# Reading a Nanobody Interface on a DUF167 Domain-Containing Protein

The target is a DUF167 domain-containing protein from the Parcubacteria group. The site poses a mixed chemical problem. A helix offers greasy side chains, an aromatic ring among them, beside an acidic one. Next to it runs a strand whose backbone can form hydrogen bonds and whose side chains include both charges. A binder must cover the greasy patch without burying unpaired charge, and also meet the strand's polar backbone. Every structure and every effect on binding described here was computed by a structure prediction model judging the interface; none was measured.

Target sequence: MKEYRIKVLAEQKRESVERARDGRLLVSVNAKRVEGRANERARGLVAEFLSVPVCDVSIVRGHNLPTKTIRVRTA

The binder is a nanobody, which usually makes contact through three loops, CDR1, CDR2 and CDR3. Residues are numbered sequentially along each chain.

Starting nanobody sequence: EVKLVESGGGLVQPGGSLRLSCAASGSTLVFSRMGWYRQTPGKQRDLVADINVLGDTKYGDSVKGRFTISRDNTKNTVYLQMNSLKPEDTAVYYCYGKAVASDKYWGQGTQVTVSS

In silico complex, binder last:
């Protein structure tokens, strides 16, 4: 299992994974910041980025903050 | 704009080695996969090797055991160590990178020639 600190930007027109100046991943999603929609899309985009099933990607800290801790199950 | 720049190609004798490098510049995108294809005249580009951010690798059957791909995620840079080169490895080697929600990005290619 590996953990990553990321920053999620909601309500973006383009979705992307970029490296922020501080070395964290900046995950931009086109989901609104309501009812966990941004969090669920961020999990999906991280899963695509890492080529793992979305069920192996969880937010373990920072559910209500832009800065989140992601835990990833790896083989 | 994203720019992939290959280096390390050239002429080498059979049995020799080369190390290719490819660096991305002009973007903060982090590629989900990076790797190498090669192309001989009149043929399609063939996968040589690629690697994802977790270090999972794929190799073409003809290079397995002789080539090793590696990646520096902090620098958006991919390397190909090519050992035990054969004349059949002669080709233009193209670096590529794949970001989420986008098409592949390609380098301009570097010539590798294996000849006596």
């Amino acid at each position: 299992m590996k953990e990553y600190r990321i920053k999620v930007l909601a309500e973006q027109k383009r979705e992307s994974v970029e490296r922020a100046r501080d070395g964290r991943l900046l995950v931009s999603v086109n989901a609104k910041r309501v009812e966990g929609r941004a969090n669920e899309r961020a999990r999906g985009l991280v899963a695509e980025f890492l080529s793992v099933p979305v069920c192996d990607v969880s937010i373990v800290r920072g559910h209500n903050l832009p800065t989140k801790t992601i835990r990833v199950r790896t083989a | 704009e994203v720019k992939l720049v290959e280096s390390g190609g050239g002429l080498v004798q059979p049995g020799g080695s080369l190390r290719l490098s490819c660096a991305a510049s002009g973007s903060t995108l982090v590629f989900s996969r990076m790797g190498w294809y090669r192309q001989t005249p009149g043929k399609q580009r063939d996968l040589v090797a690629d690697i994802n951010v977790l270090g999972d690798t794929k190799y073409g059957d003809s290079v397995k055991g002789r080539f090793t791909i590696s990646r520096d995620n902090t620098k958006n840079t991919v390397y190909l160590q090519m050992n035990s080169l054969k004349p059949e490895d002669t080709a233009v080697y193209y670096c590529y990178g794949k970001a989420v929600a986008s098409d592949k990005y390609w380098g301009q290619g570097t010539q590798v020639t294996v000849s006596s």

In the starting model, CDR1 lay along the target strand: binder T28 hydrogen-bonded to target E18 and, backbone to backbone, to R19, while V30 paired the same way with V17. Binder S32 met the ring of target F49. From CDR2, V53 touched F49 and L50, and L54 touched L50. From CDR3, V100 reached S16, V17, L45, E48 and F49. Framework residue N73 added a backbone hydrogen bond to R19.

Each candidate below was built on the best design so far, called the parent sequence.

## V30A

The first candidate made one swap in CDR1, V30A. It is predicted to bind more tightly, so it became the parent sequence. A30 kept the backbone pairing with target V17 and still touched E18 and F49. It gained contact with V17's side of the strand and lost R19, while V100 lost S16. These small shifts do not explain the gain.

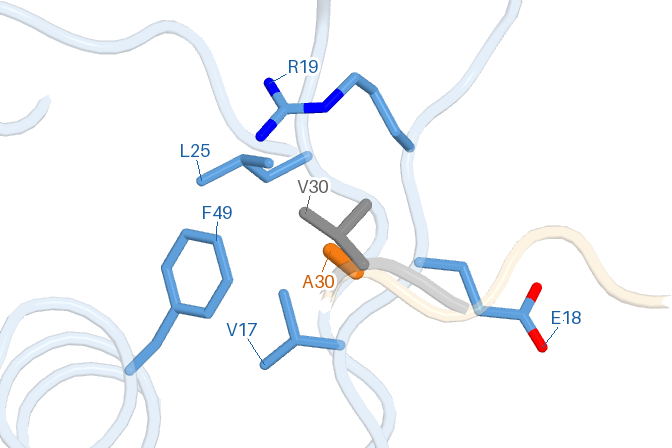
V30A in close-up near target V17, E18 and F49, with the old side chain gray, the new one orange and the target's residues blue. Dashes in these pictures mark polar contacts in a single prediction; only those that persist from model to model count as bonds in the text.

## L29R and F31G

This candidate changed two CDR1 residues, L29R and F31G. Predicted binding is greatly reduced, and the parent sequence stayed. L29 had only grazed S16, V17 and E18; R29 formed a salt bridge with E18, and binder K98 formed one with E48. F31's light touch on F49 vanished with its side chain. Meanwhile A30 lost its backbone bond to V17. Probably the new charge pairs did not repay that loss.

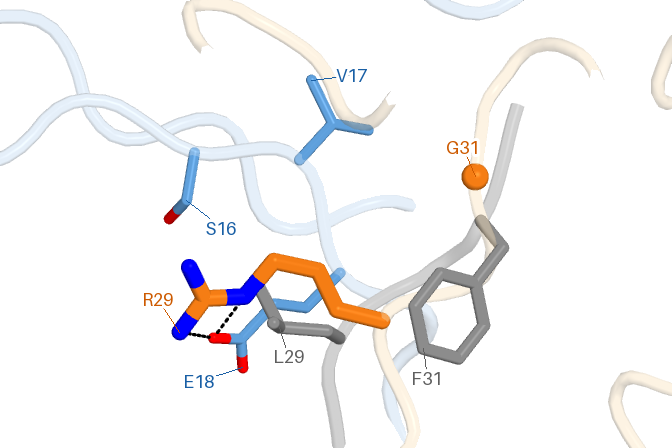
L29R and F31G, shown with target S16, V17 and E18.

## L29E and S32I

Here L29E and S32I were combined in CDR1. The pair is predicted to be very harmful, and it was dropped. The model settled on no clear placement, so no new contacts can be read. In the parent sequence, L29 grazed the strand near E18 and S32 touched F49. One likely problem is that E29 brought negative charge towards the acidic E18.

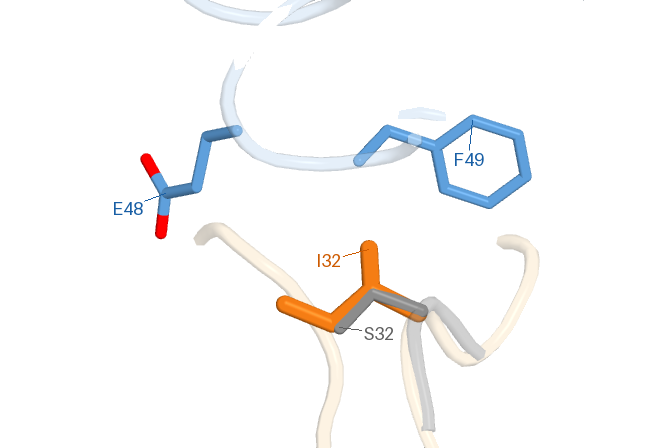
S32I laid onto the earlier design's pose, near target E48 and F49.

## A30V and A101F

This candidate restored valine in CDR1 with A30V and enlarged a CDR3 residue with A101F. It is predicted to bind far more weakly, and the parent sequence held. The binding pose was again unclear. A101 had offered target E48 a hydrogen bond from its backbone, so a bulky phenylalanine ring may have crowded that approach. The two swaps were not separated.

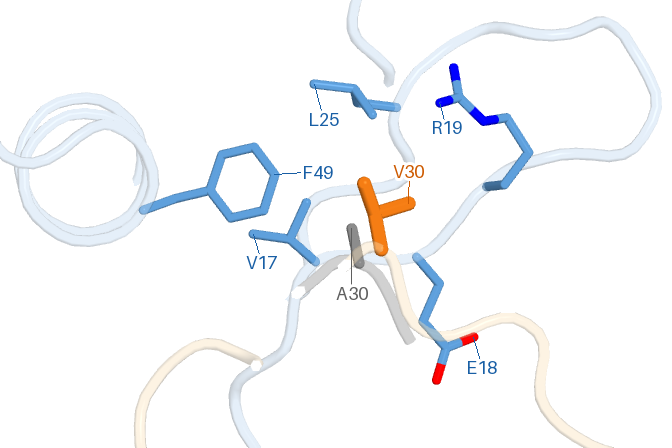
A30V, shown with target V17, E18, R19 and F49.

## L29I and S32D

Two CDR1 swaps, L29I and S32D, came next. They are predicted to weaken binding severely, and neither was kept. The model gave no dependable arrangement to inspect. S32 had rested against F49, with the acidic E48 next door. A likely reason is that D32 put a negative charge where the neighbours are an aromatic ring and another negative charge.

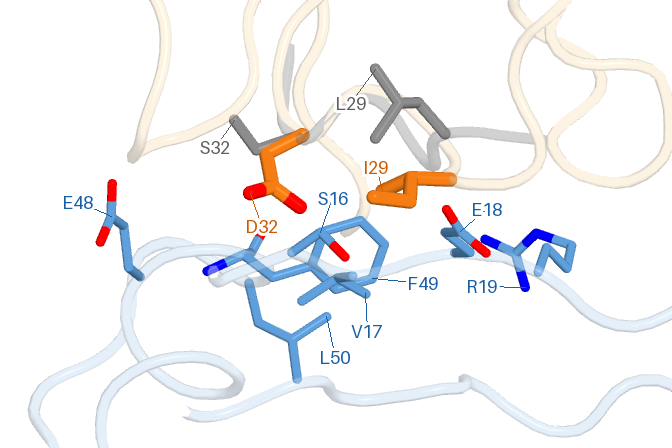
S32D and L29I laid onto the earlier design's pose, near target E18, E48 and F49.

## T28I, L29W and S32N

This candidate altered three CDR1 positions: T28I, L29W and S32N. Predicted binding is reduced, though less drastically than in the previous candidate, and the parent sequence remained. W29 touched E18, and the side chain of N32 hydrogen-bonded to E48's backbone. K98 also paired with E48. Against this, I28 made no lasting contact, losing T28's bonds to E18 and R19, and A30 lost its bond to V17. The lost strand pairing probably outweighed the gains.

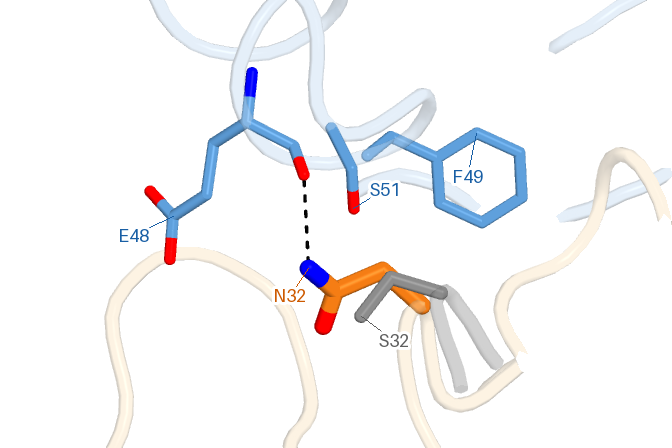
S32N, shown with target E48, F49 and S51.

## S32A and R33I

Still in CDR1, this candidate paired S32A with R33I. It is predicted to bind more tightly and became the new parent sequence. A32 kept its contact with F49, while residue 33 only brushed S51 both before and after. V100 regained S16. A plausible reason is that alanine, lacking serine's hydroxyl, suits the greasy ring better, but R33I came along and may share the credit.

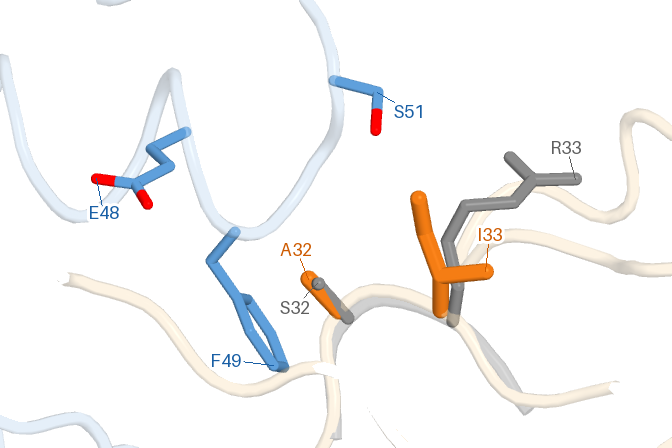
S32A and R33I, shown with target E48, F49 and S51.

## T28S, A32S and V100F

This candidate joined T28S and A32S in CDR1 to V100F in CDR3. It is predicted to be very harmful, so the parent sequence was unchanged. F100 touched the same five target residues as V100, and S32's side chain gained a hydrogen bond to F49's backbone. But S28 kept only the backbone bond to R19, losing the one to E18, and A30 again lost V17. V53 also left F49. That broken pairing along the strand is the likeliest reason.

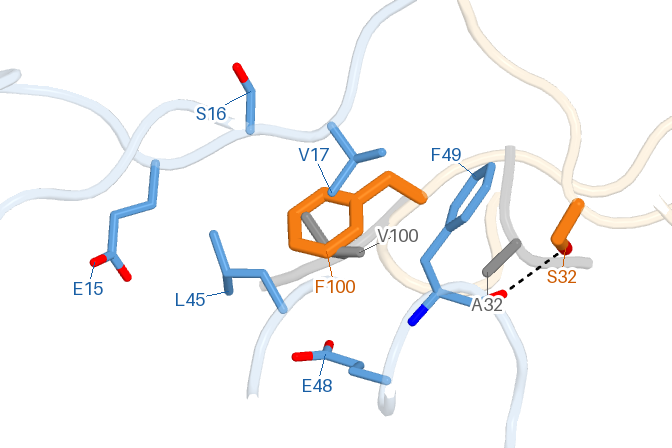
V100F and A32S, shown with target S16, L45, E48 and F49.

## A30V, N52K and D56G

One CDR1 swap, A30V, was joined by two in CDR2, N52K and D56G. The set is predicted to be helpful, and all three were carried forward. V30 made the same contacts as A30. K52 turned a passing touch on S51 into a steadier one, while position 56 met nothing either way. L54 lost T74, and N73 lost its bond to R19. The swaps made the binder more positive, which may suit the acidic side chains nearby, but no new salt bridge appeared.

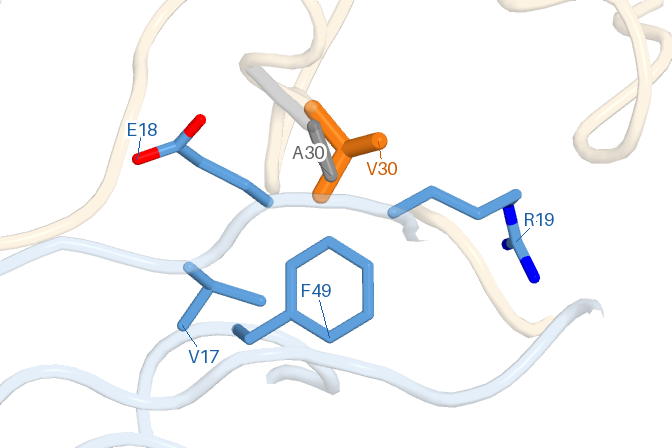
A30V, shown with target V17, E18, R19 and F49.

## K52N and A101M

This candidate returned asparagine to CDR2 with K52N and lengthened a CDR3 side chain with A101M. It is predicted to bind more weakly, so K52 and A101 stayed. N52 still touched S51, and the backbone of M101 still hydrogen-bonded to E48. Elsewhere, V30 exchanged V17's side for R19, and V100 lost L45. Less greasy contact with L45 may be part of the cost.

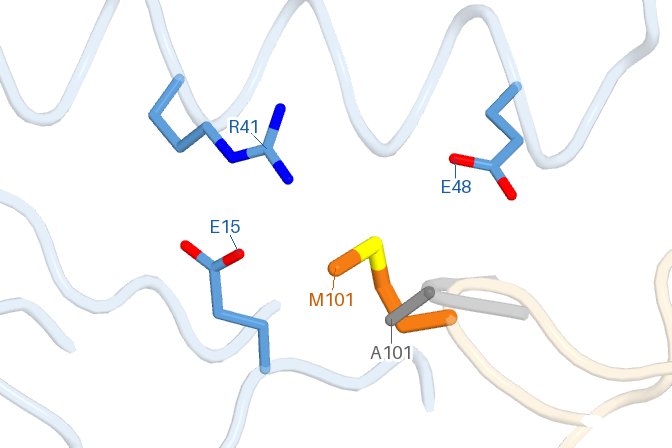
A101M, shown with target E15, R41 and E48.

## V53G and A99F

This candidate stripped a CDR2 side chain with V53G and added a ring in CDR3 with A99F. Predicted binding is sharply reduced, and the parent sequence stood. No trustworthy pose emerged. V53 had covered F49 and L50, while A99 had only skimmed E48. Glycine has no side chain to cover that greasy pair, which probably hurt, though A99F could also have contributed.

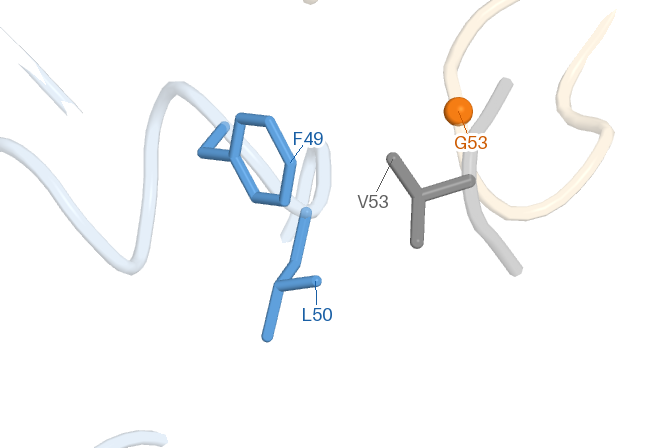
V53G, shown with target F49 and L50.

## L29P, F31I and L54Y

L29P and F31I in CDR1 were tested with L54Y in CDR2. Together they are predicted to weaken binding severely, and none was adopted. The model could not place the loops clearly. L54 had rested on L50, so a larger, more polar tyrosine was probably a poor match there. The two CDR1 swaps might be equally to blame.

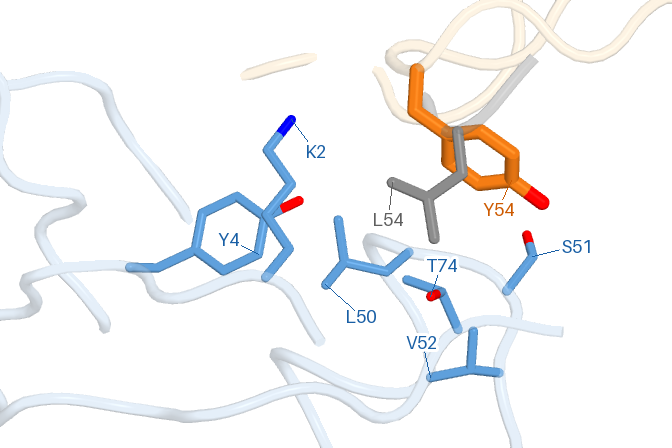
L54Y, shown with target Y4, L50 and T74.

## L29R and L54V

This candidate combined L29R in CDR1 with L54V in CDR2. It is predicted to be very harmful and was set aside. V54 still touched L50, but V53 lost L50, and V30 moved from V17's side to R19. R29 now sat close to target R14. Repulsion between those two positive charges is a likely reason.

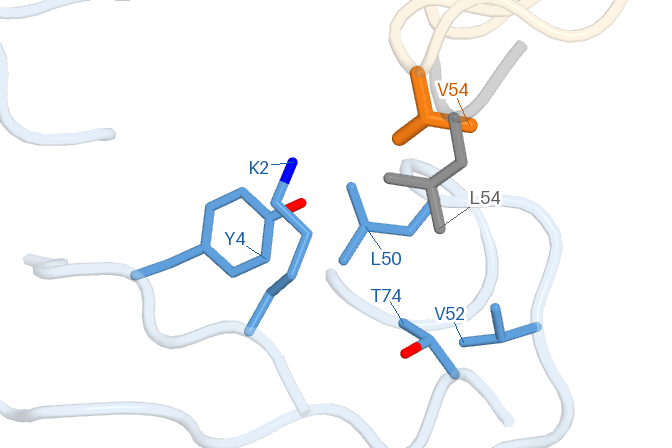
L54V, shown with target Y4, L50 and T74.

## L29M, K52H and V100Y

One swap fell in each loop: L29M, K52H and V100Y. The trio is predicted to bind far more weakly, leaving the parent sequence in place. With no clear pose, no contacts can be compared. V100 had touched five target residues, from S16 to F49. Tyrosine's bulk and hydroxyl probably suit that spot less well, but the other swaps cannot be excluded.

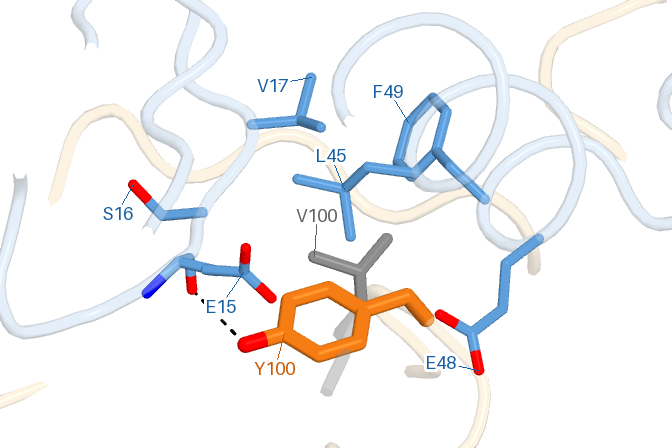
V100Y, shown with target S16, V17, L45 and F49.

## V53I and L54V

Two neighbours in CDR2 changed here, V53I and L54V. Predicted binding is reduced by a wide margin, and the parent sequence kept both original residues. They had covered F49 and L50 together. Both swaps stay greasy and change size only modestly, and the model gave no clear pose, so the contacts do not explain so large a loss.

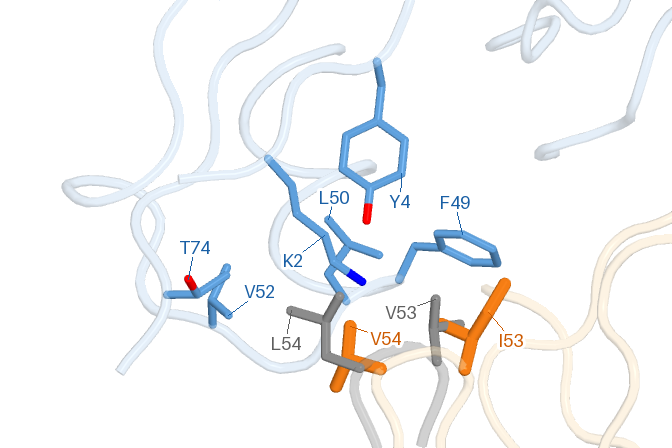
L54V and V53I, shown with target Y4, F49 and L50.

## T28S, V100F and A101F

This candidate set T28S in CDR1 beside V100F and A101F in CDR3. It is predicted to be very harmful, and the parent sequence was retained. The pose was unresolved. V100 had touched both strand and helix, and A101's backbone had bonded to E48. Two adjacent aromatic rings probably brought too much bulk, although T28S may have added to the damage.

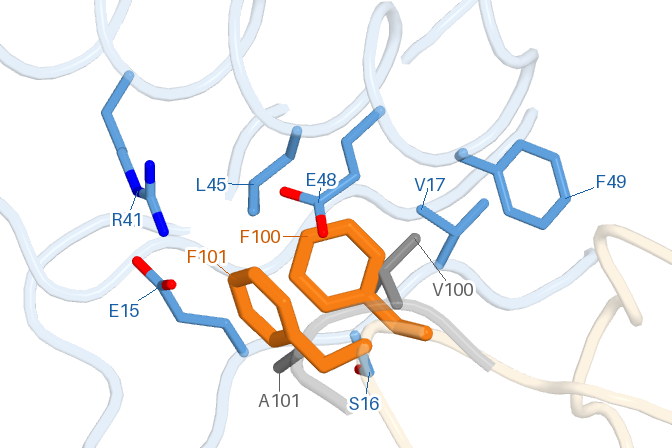
V100F and A101F, shown with target S16, L45, E48 and F49.

## The best design

The best design is the one reached with A30V, N52K and D56G. Against the starting nanobody it carries S32A, R33I, N52K and D56G, with valine back at position 30. It is predicted to bind far more tightly than the start.

Final nanobody sequence: EVKLVESGGGLVQPGGSLRLSCAASGSTLVFAIMGWYRQTPGKQRDLVADIKVLGGTKYGDSVKGRFTISRDNTKNTVYLQMNSLKPEDTAVYYCYGKAVASDKYWGQGTQVTVSS

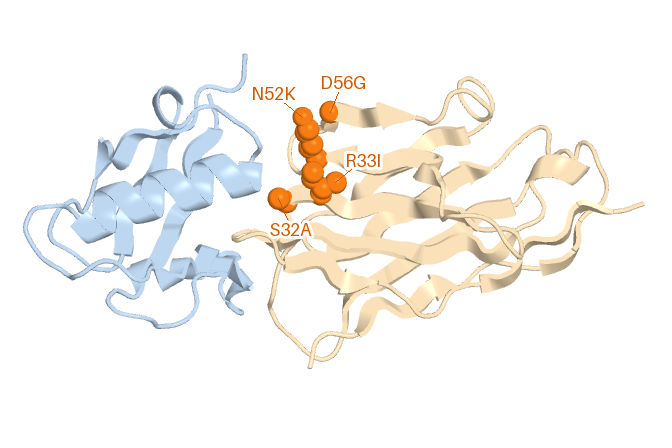
The whole final complex, with the target pale blue, the binder pale orange and the side chains that differ from the start as orange spheres.

## What this target wants from a binder

The predictions favor a CDR1 that pairs with the target strand. T28 serves E18 and R19, and every candidate that replaced it was predicted to be weaker, always alongside other swaps. Position 30 needs a small greasy side chain: both alanine and valine worked, provided the backbone bond to V17 held. At 32, alanine against F49 is favored over serine, and larger or charged replacements appeared only in weaker candidates.

On the helix side, V53 and L54 cover F49 and L50, and V100 bridges strand and helix. Valine, leucine and valine respectively remain the best supported choices. A101 should stay small, since both phenylalanine and methionine there accompanied losses. K52 is favored more tentatively, because it was never tested alone.

What to avoid is extra bulk in CDR3 and new charge at position 29, where a salt bridge to E18 did not rescue binding. No replacement for L29 helped, but none was tried by itself. The broader lesson is to judge a new contact by what it displaces: several candidates gained a hydrogen bond or salt bridge, lost the pairing with V17, and were predicted to bind more weakly.